The surface that this minibinder covers on its target, a DUF6883 domain-containing protein from Bacillota, is built from strands bearing several lysines, a neighbouring helix, and a loop that exposes a methionine and a phenylalanine. The 69-residue binder meets it mainly with one helix and two strands.

Target sequence: MIYYKRHTGKLLPQKTAEQPNWVQWTHHSEGKTHCEECLRLDGCWFQEEKAPPCPHHPFCHCTLDLIPYAVVFGNVSVYSDYGKFDPYLFNTTGLQTHNKEKLFKEWGYTVDDARWLQAEIERQGRERYLSGQYELGKLNMFGQRINIRVTIPRKDGFGDISFVTGWMVKPNGQIKLNTPYGGK

Starting binder sequence: MDEELLKELLREFEEFTNKHRKKMREIAEEEGGIDEMNAYAIIEGYYFDFEYNLEKDEFTLKSIEERRR

This is the structural model for those sequences.
């Protein structure tokens, strides 16, 4: 039932394995240098050992503030717009890369699978984010990205397919899908 | 949220997007953006959730949320 994280004592008791610390990036905007990238991190949650480097640059006044795992677990929202699957992934008109739809079709997936694929990617995204199975992606004016590998079965035969999904980390525990195929 | 606050926040969003349009377009071009690209900003203690469409060169505001302290 009880989890105890060594040296923190901040983890809530549970039956499952040791829980890592989580942190919120907090931007302290008191009249300092204006860094748009630091601003994009404000309010974003990360596993402590998987957070962007803090400070982000010299004279950065941001902090990584501990938050209870129960707050993270209870408030994380992992979601996507259906448009990322239909028409973006499966009804590609005007796409810059035509290989995404072709790849999924080779694996046996069509637009008829779009709802299932959306749900499965969201499910795995949540599981892997909460377990720290993500890699930091680009940080720019659009925000901080993370990359999460997902695994789905082949429908054209036996076995599985693994590929990288791309996500935006947003304030207050929100993780929004940027693309169902391809990290940044 | 009262009507006057909302009007002020929408004006702030327009100013923000006008100021940063060129830079955000350049990033989108570098990344090969072909769909709405998710973004957000912090303006006056609020989180603005929005999208940028490279083909249309348009920003679409999705939501405004008060920043928690």
């Amino acid at each position: 039932m009880i989890y105890y994280k060594r040296h923190t004592g901040k983890l809530l008791p549970q039956k499952t394995a040791e829980q890592p610390n989580w942190v919120q990036w907090t931007h302290h905007s008191e009249g300092k240098t204006h860094c748009e990238e630091c601003l994009r991190l404000d309010g974003c949650w990360f596993q402590e050992e998987k957070a962007p480097p803090c400070p982000h640059h010299p004279f950065c006044h941001c902090t990584l503030d501990l938050i209870p795992y129960a707050v993270v677990f209870g408030n994380v929202s992992v979601y996507s717009d259906y448009g990322k699957f239909d028409p973006y992934l499966f009804n590609t008109t005007g796409l810059q890369t035509h290989n995404k739809e072709k790849l999924f079709k080779e694996w046996g997936y069509t637009v008829d699978d779009a709802r299932w694929l959306q749900a499965e990617i969201e499910r795995q995204g949540r599981e892997r984010y909460l377990s720290g199975q993500y890699e930091l992606g680009k940080l720019n004016m659009f925000g901080q990205r993370i990359n999460i590998r997902v695994t789905i079965p082949r429908k054209d035969g036996f076995g599985d397919i693994s590929f990288v999904t791309g996500w935006m980390v947003k304030p207050n525990g929100q993780i929004k899908l940027n693309t169902p195929y391809g990290g940044k | 949220m009262d009507e006057e606050l909302l009007k002020e926040l929408l004006r702030e969003f327009e100013e923000f997007t006008n100021k940063h349009r060129k830079k955000m377009r350049e990033i989108a071009e570098e990344e090969g953006g072909i769909d709405e690209m998710n973004a957000y900003a912090i303006i006056e203690g609020y989180y603005f959730d929005f999208e940028y469409n490279l083909e249309k060169d348009e920003f679409t505001l999705k939501s405004i949320e008060e920043r928690r302290r």

All structures and effects on binding described here come from computation, not experiment. Each design alters the current lead, initially the starting binder, and every change refers to a binder residue.

The first design is G32H/A39L/Y47H. G32 has no lasting target contact, A39 rests against target F142, and Y47 hydrogen-bonds to target D42 and touches target P171. With these changes, predicted binding drops sharply. No reliable complex emerges, so the cause cannot be assigned.

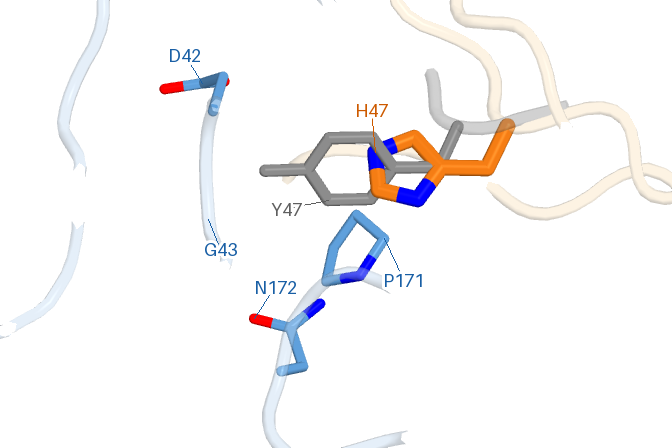
Y47H near target D42, G43, P171 and N172, with the old side chain gray, the new one orange and target residues blue. Here and below, any dashes link polar atoms that lie close in one sampled model; a bond that most other predictions lack is treated as absent in the text.

A28Y enlarges a helix residue that only grazes target F142. Once it is introduced, modelled affinity falls steeply. The tyrosine engages that phenylalanine no more closely, and binder E31 gains a contact with target K138; these contacts do not explain the loss.

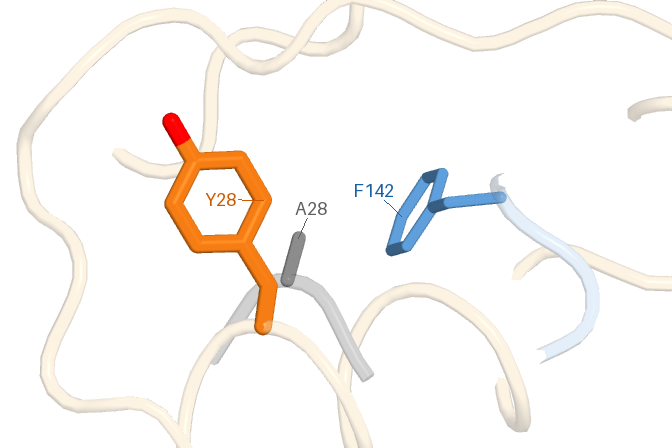
A28Y beside target F142.

In E31D/N38F/E65L, the original E31 hydrogen-bonds to target N140 and pairs with target R145, N38 hydrogen-bonds to target K176, L177 and N178, and E65 skims target N172 and Q174. Binding is predicted to be much weaker than in the current lead. The binder cannot be placed with confidence, possibly because a shorter acid and a nonpolar ring disrupt these polar networks.

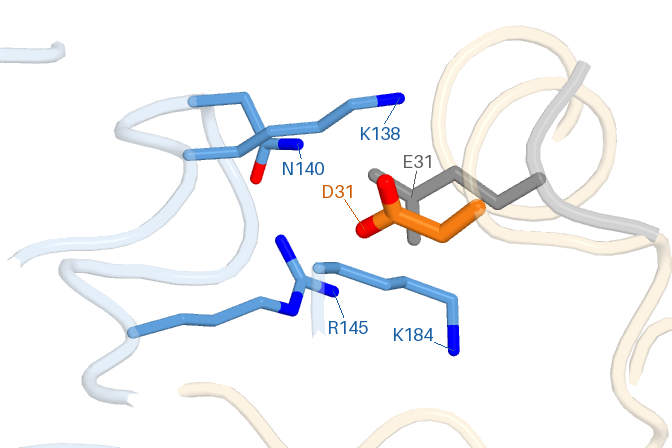
E31D, laid onto the earlier design's pose, with target K138, N140, R145 and K184.

N38D/I42Y/D49E alters the same hydrogen-bonding asparagine, along with I42, which lies against target L39 and D42, and D49, which pairs with target K170. The computed result is an improvement, and this design becomes the current lead. Binder D38 forms salt bridges with target K84 and K176, despite the nearby acid, target D81. Binder E49 keeps its lysine partner, while Y42 only brushes target P171. The new charge pairing is a plausible source of the gain, though no change is isolated.

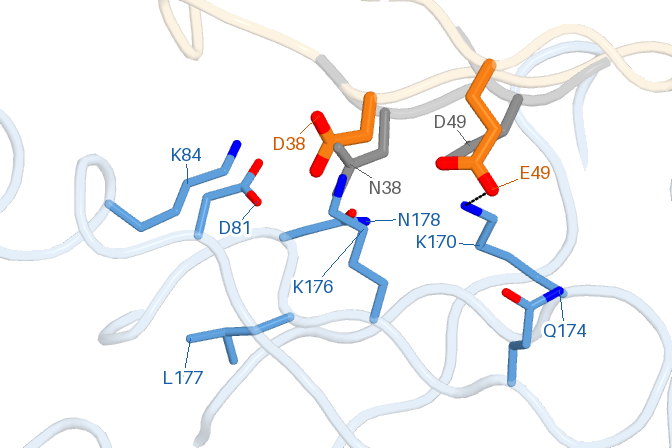
N38D and D49E with target D81, K84, K170, K176 and N178.

M24Y/R67P replaces a helix methionine nestled against target M141 and F142, and a loop arginine paired with target D42. The combination greatly weakens predicted binding. No dependable pose results; the rigid ring may crowd the target loop, and proline cannot supply the salt bridge.

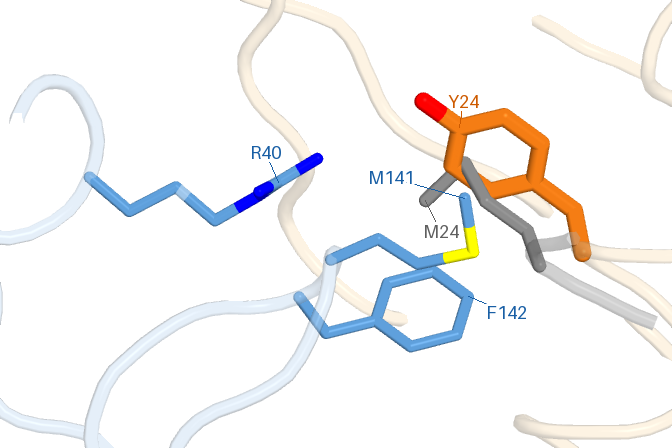
M24Y with target R40, M141 and F142.

M24L/Y40F/R68E changes that methionine again, together with R68, which has no stable partner, and Y40, which lies against target R40, K170 and P171 and hydrogen-bonds to the backbone of target R40 and V169. This binder is expected to underperform the current lead by a wide margin. Binder L24 and F40 retain the packing, but F40 loses the side-chain hydrogen bonds. The missing hydroxyl is a reasonable suspect, although the other changes may contribute.

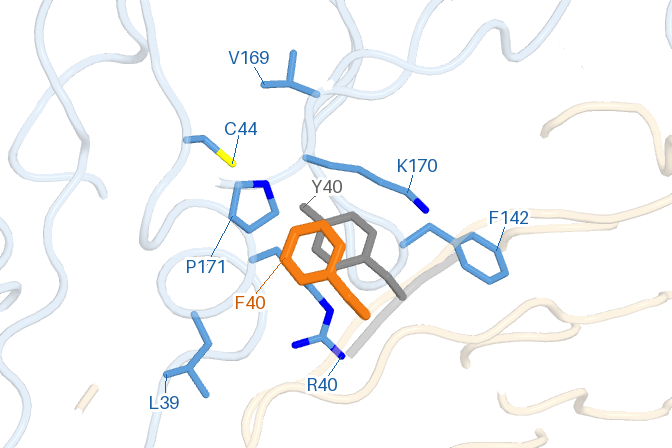
Y40F among target R40, V169, K170 and P171.

F16R/E30D concerns two helix positions: F16 lightly touches target E36, R40 and M141, and E30 makes no persistent contact. When both are changed, predicted binding goes far down. The placement is uncertain, but a new positive charge near target R40 could be repelled.

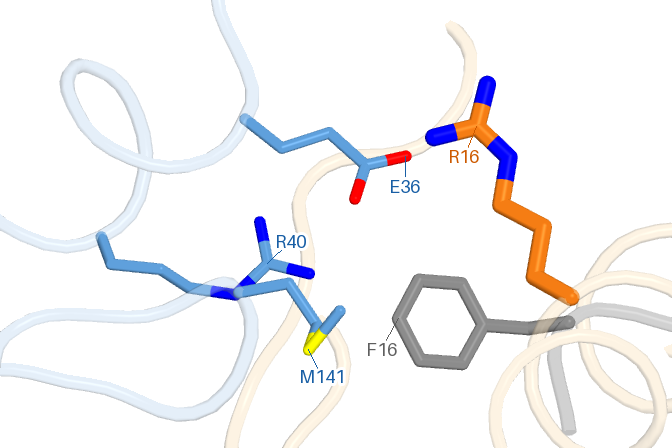
F16R near target E36, R40 and M141.

Y40W/R69L replaces the tyrosine bonded to the backbone of target R40 and V169, and a terminal arginine with no settled contact. With the pair introduced, modelled affinity rises, and both changes are carried forward. Binder W40 keeps the hydrogen bond to target V169 and extends its packing to target C44 and M168, while L69 settles against target Q24 and G43. Binder F16 also engages target R40, and binder H20 bonds to target E36. Indole offers both a broad face and a hydrogen-bond donor, which may suit this site, though the leucine may share the credit.

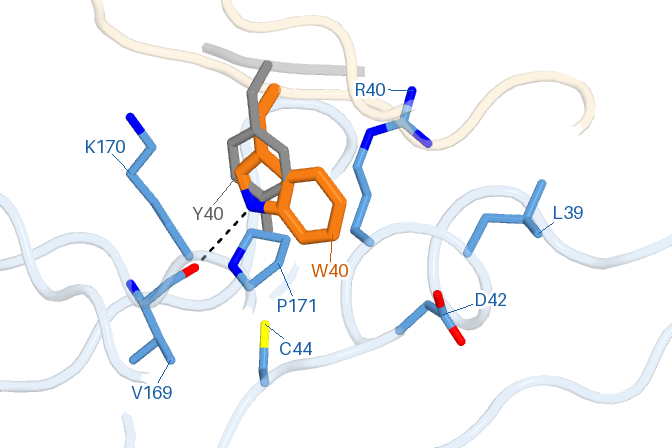
Y40W among target R40, C44, V169, K170 and P171.

In F16Y/E31Y, the outgoing F16 lies against target R40 and M141, and E31 bonds to target N140, R145 and K184. The prediction is for much weaker binding than the current lead. Binder Y16 hydrogen-bonds to target E36 and R40, but binder H20 loses its hold on that glutamate. Binder Y31 still bonds to target N140, yet only packs against target R145. The new contacts probably fail to repay the lost salt bridge and displaced interactions.

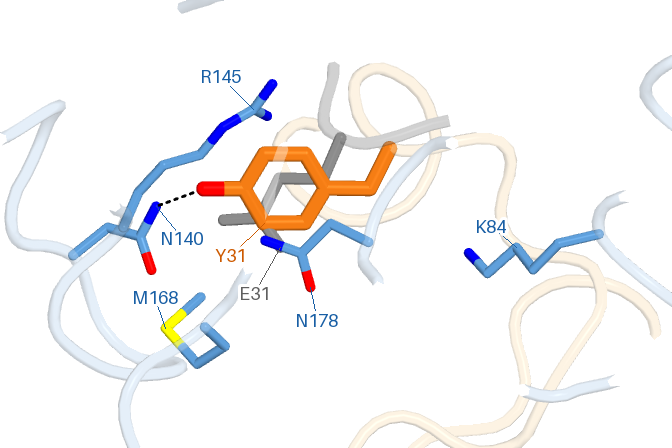
E31Y, with the old binder laid onto the new pose, near target N140, R145 and N178.

A39L/Y52F alters two strand residues that both touch target F142. In the model, this is a large regression from the current lead. No convincing complex forms, as with the earlier design containing A39L. Space at binder position 39 may be tight, but leucine is never tested there alone.

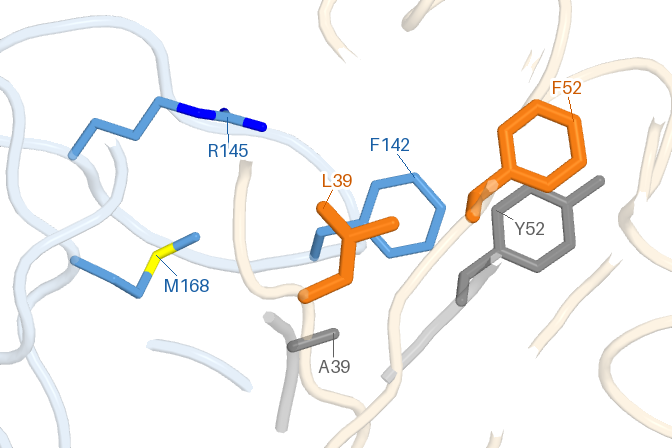
A39L and Y52F with target F142, R145 and M168.

I27Y replaces a helix isoleucine in contact with target N140, M141 and F142. The change severely weakens predicted binding. The tyrosine loses target M141, binder E31 loses its hydrogen bond to target N140, and binder F16 and W40 give up some packing, although binder E30 now pairs with target K138. The bulkier ring seems to fit the loop poorly and shift the interface.

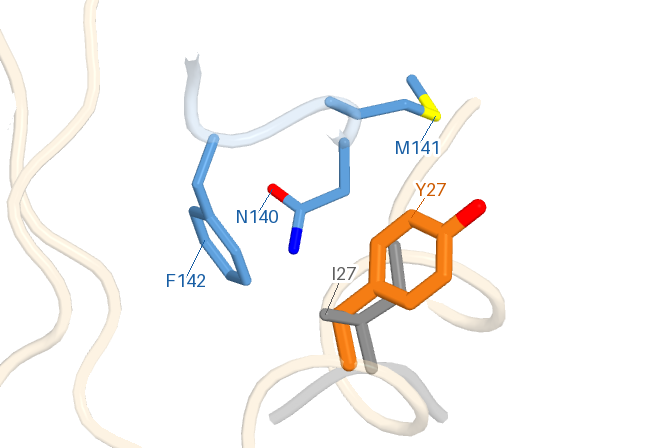
I27Y against target N140, M141 and F142.

M24R/Y47T removes the methionine on target M141 and F142 and the tyrosine on target D42 and P171. This binder is predicted to fall far short of the current lead. Its position on the target is unresolved. A charge against the hydrophobic loop would probably be costly, and threonine lacks tyrosine's reach.

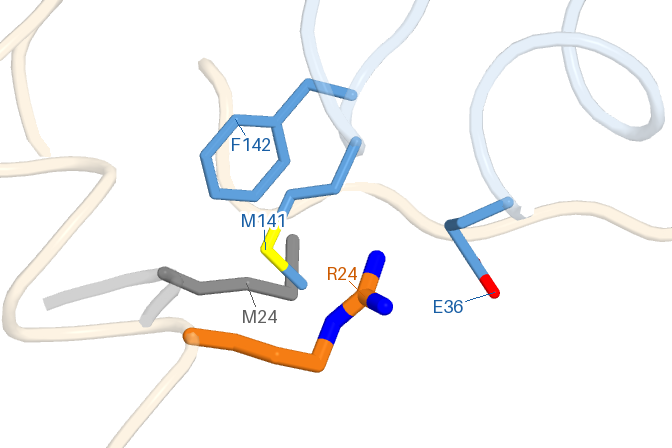
M24R near target E36, M141 and F142.

E49D restores the starting residue where glutamate lies along target K170 and forms salt bridges with it and target K176. With this change, predicted binding goes up, giving a new current lead. Binder D49 keeps only the salt bridge to target K170, and binder Y42 gains packing on target D42. The contacts do not fully explain the gain, though a shorter side chain may cost less to immobilise. The result also suggests that N38D/I42Y/D49E benefited from one or both of its other changes.

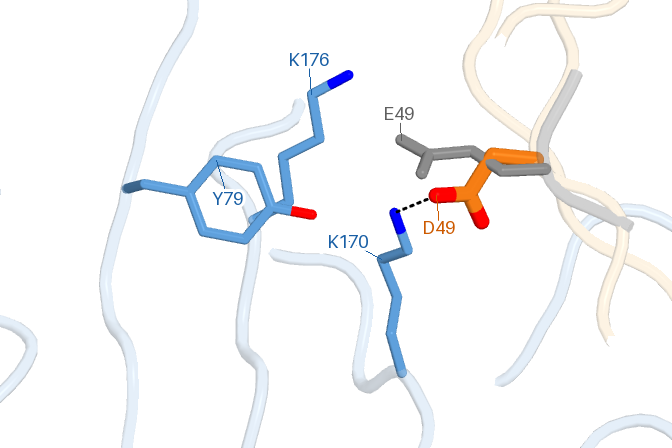
E49D with target Y79, K170 and K176.

E31Q/Y47S/R67G changes the glutamate bonded to target N140 and R145, and the tyrosine and arginine that both hold target D42. Computed affinity falls markedly once they are replaced. Binder Q31 and S47 make only glancing contact, and G67 makes no lasting one. The loss of charge pairing in separate parts of the interface likely outweighs a new hydrogen bond from binder D35 to target Y88.

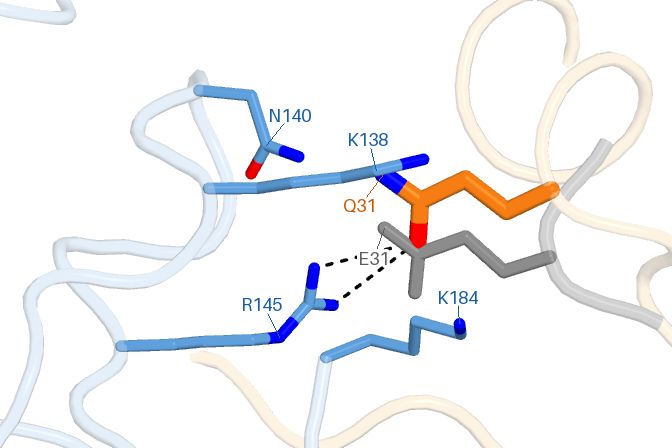
E31Q with target K138, N140, R145 and K184.

In H20Y/D38N/Y47F, the original H20 contacts target E36 and M141, D38 pairs with target K84 and K176, and Y47 bonds to target D42. Predicted binding is weakened relative to the current lead. Binder Y20 preserves the histidine's contacts, but N38 trades the salt bridges for a hydrogen bond to target N178, and F47 retains only target P171. These polar losses may account for the decline, along with reduced packing by binder F16 and W40.

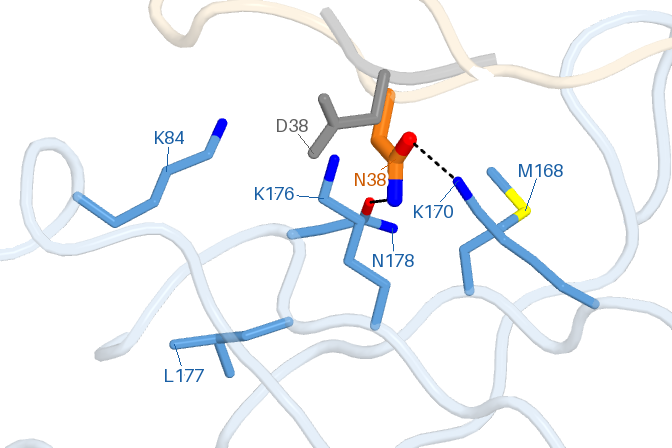
D38N near target K84, K176, L177 and N178.

F16M/I27Y/Y47H replaces F16 on target R40 and M141, I27 on the target loop from N140 to F142, and Y47 on target D42 and P171. The modelled outcome is a major step back from the current lead. Binder M16 scarcely reaches target R40, and H47 lets go of target D42. Binder Y27 again misses target M141, and the bond from binder E31 to target N140 again disappears, suggesting that I27Y is at least partly responsible.

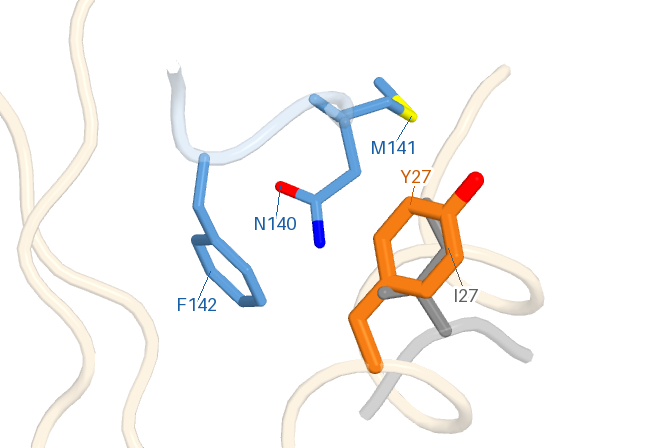
I27Y beside target N140, M141 and F142.

E51S removes an acid that sits close to the like charge of target D81. It has essentially no effect on predicted binding and is not retained. The serine finds no regular partner, and binder K62 now approaches target K176. One repulsion may have replaced another, or the original may matter little.

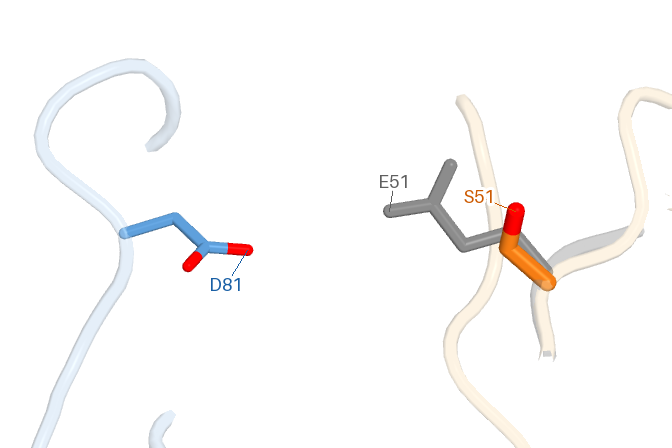
E51S near target D81.

The best design overall is the lead obtained with E49D. It differs from the start by N38D/Y40W/I42Y/R69L and is predicted to bind far better, with a confidently modelled interface.

Final binder sequence: MDEELLKELLREFEEFTNKHRKKMREIAEEEGGIDEMDAWAYIEGYYFDFEYNLEKDEFTLKSIEERRL

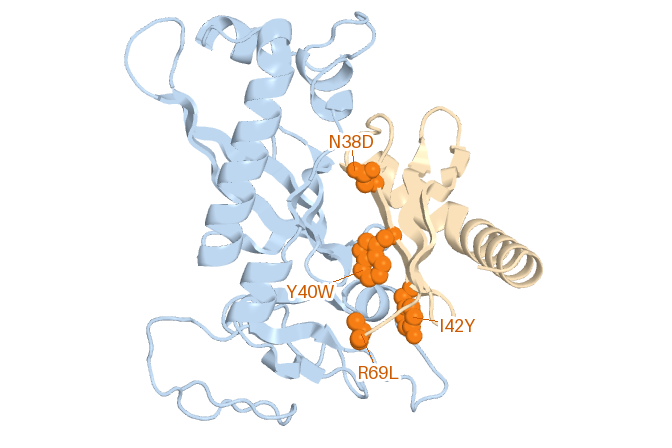
The whole final complex, with the target pale blue, the binder pale orange and side chains that differ from the start as orange spheres.

The predictions favor a binder that closely surrounds target M141 and F142, using binder F16, M24, I27, M37, A39 and Y52. At binder position 40 they favor a large aromatic that can also donate a hydrogen bond to the backbone of target V169. Around this packing, the preferred designs match charges: binder E31 with target R145, binder D38 with target K84 and K176, and aspartate in preference to glutamate at binder position 49, facing target K170. Binder Y47 and R67 supply a hydroxyl and a positive charge to target D42, and a terminal leucine may add useful packing.

The predictions disfavor tyrosine at binder positions 27 and 28, each tested alone. Less certainly, since the changes come in combination, they argue against enlarging binder A39, placing tyrosine or arginine at position 24, replacing F16, and removing the charges or hydrogen-bonding groups at binder positions 31, 38, 40, 47 and 67.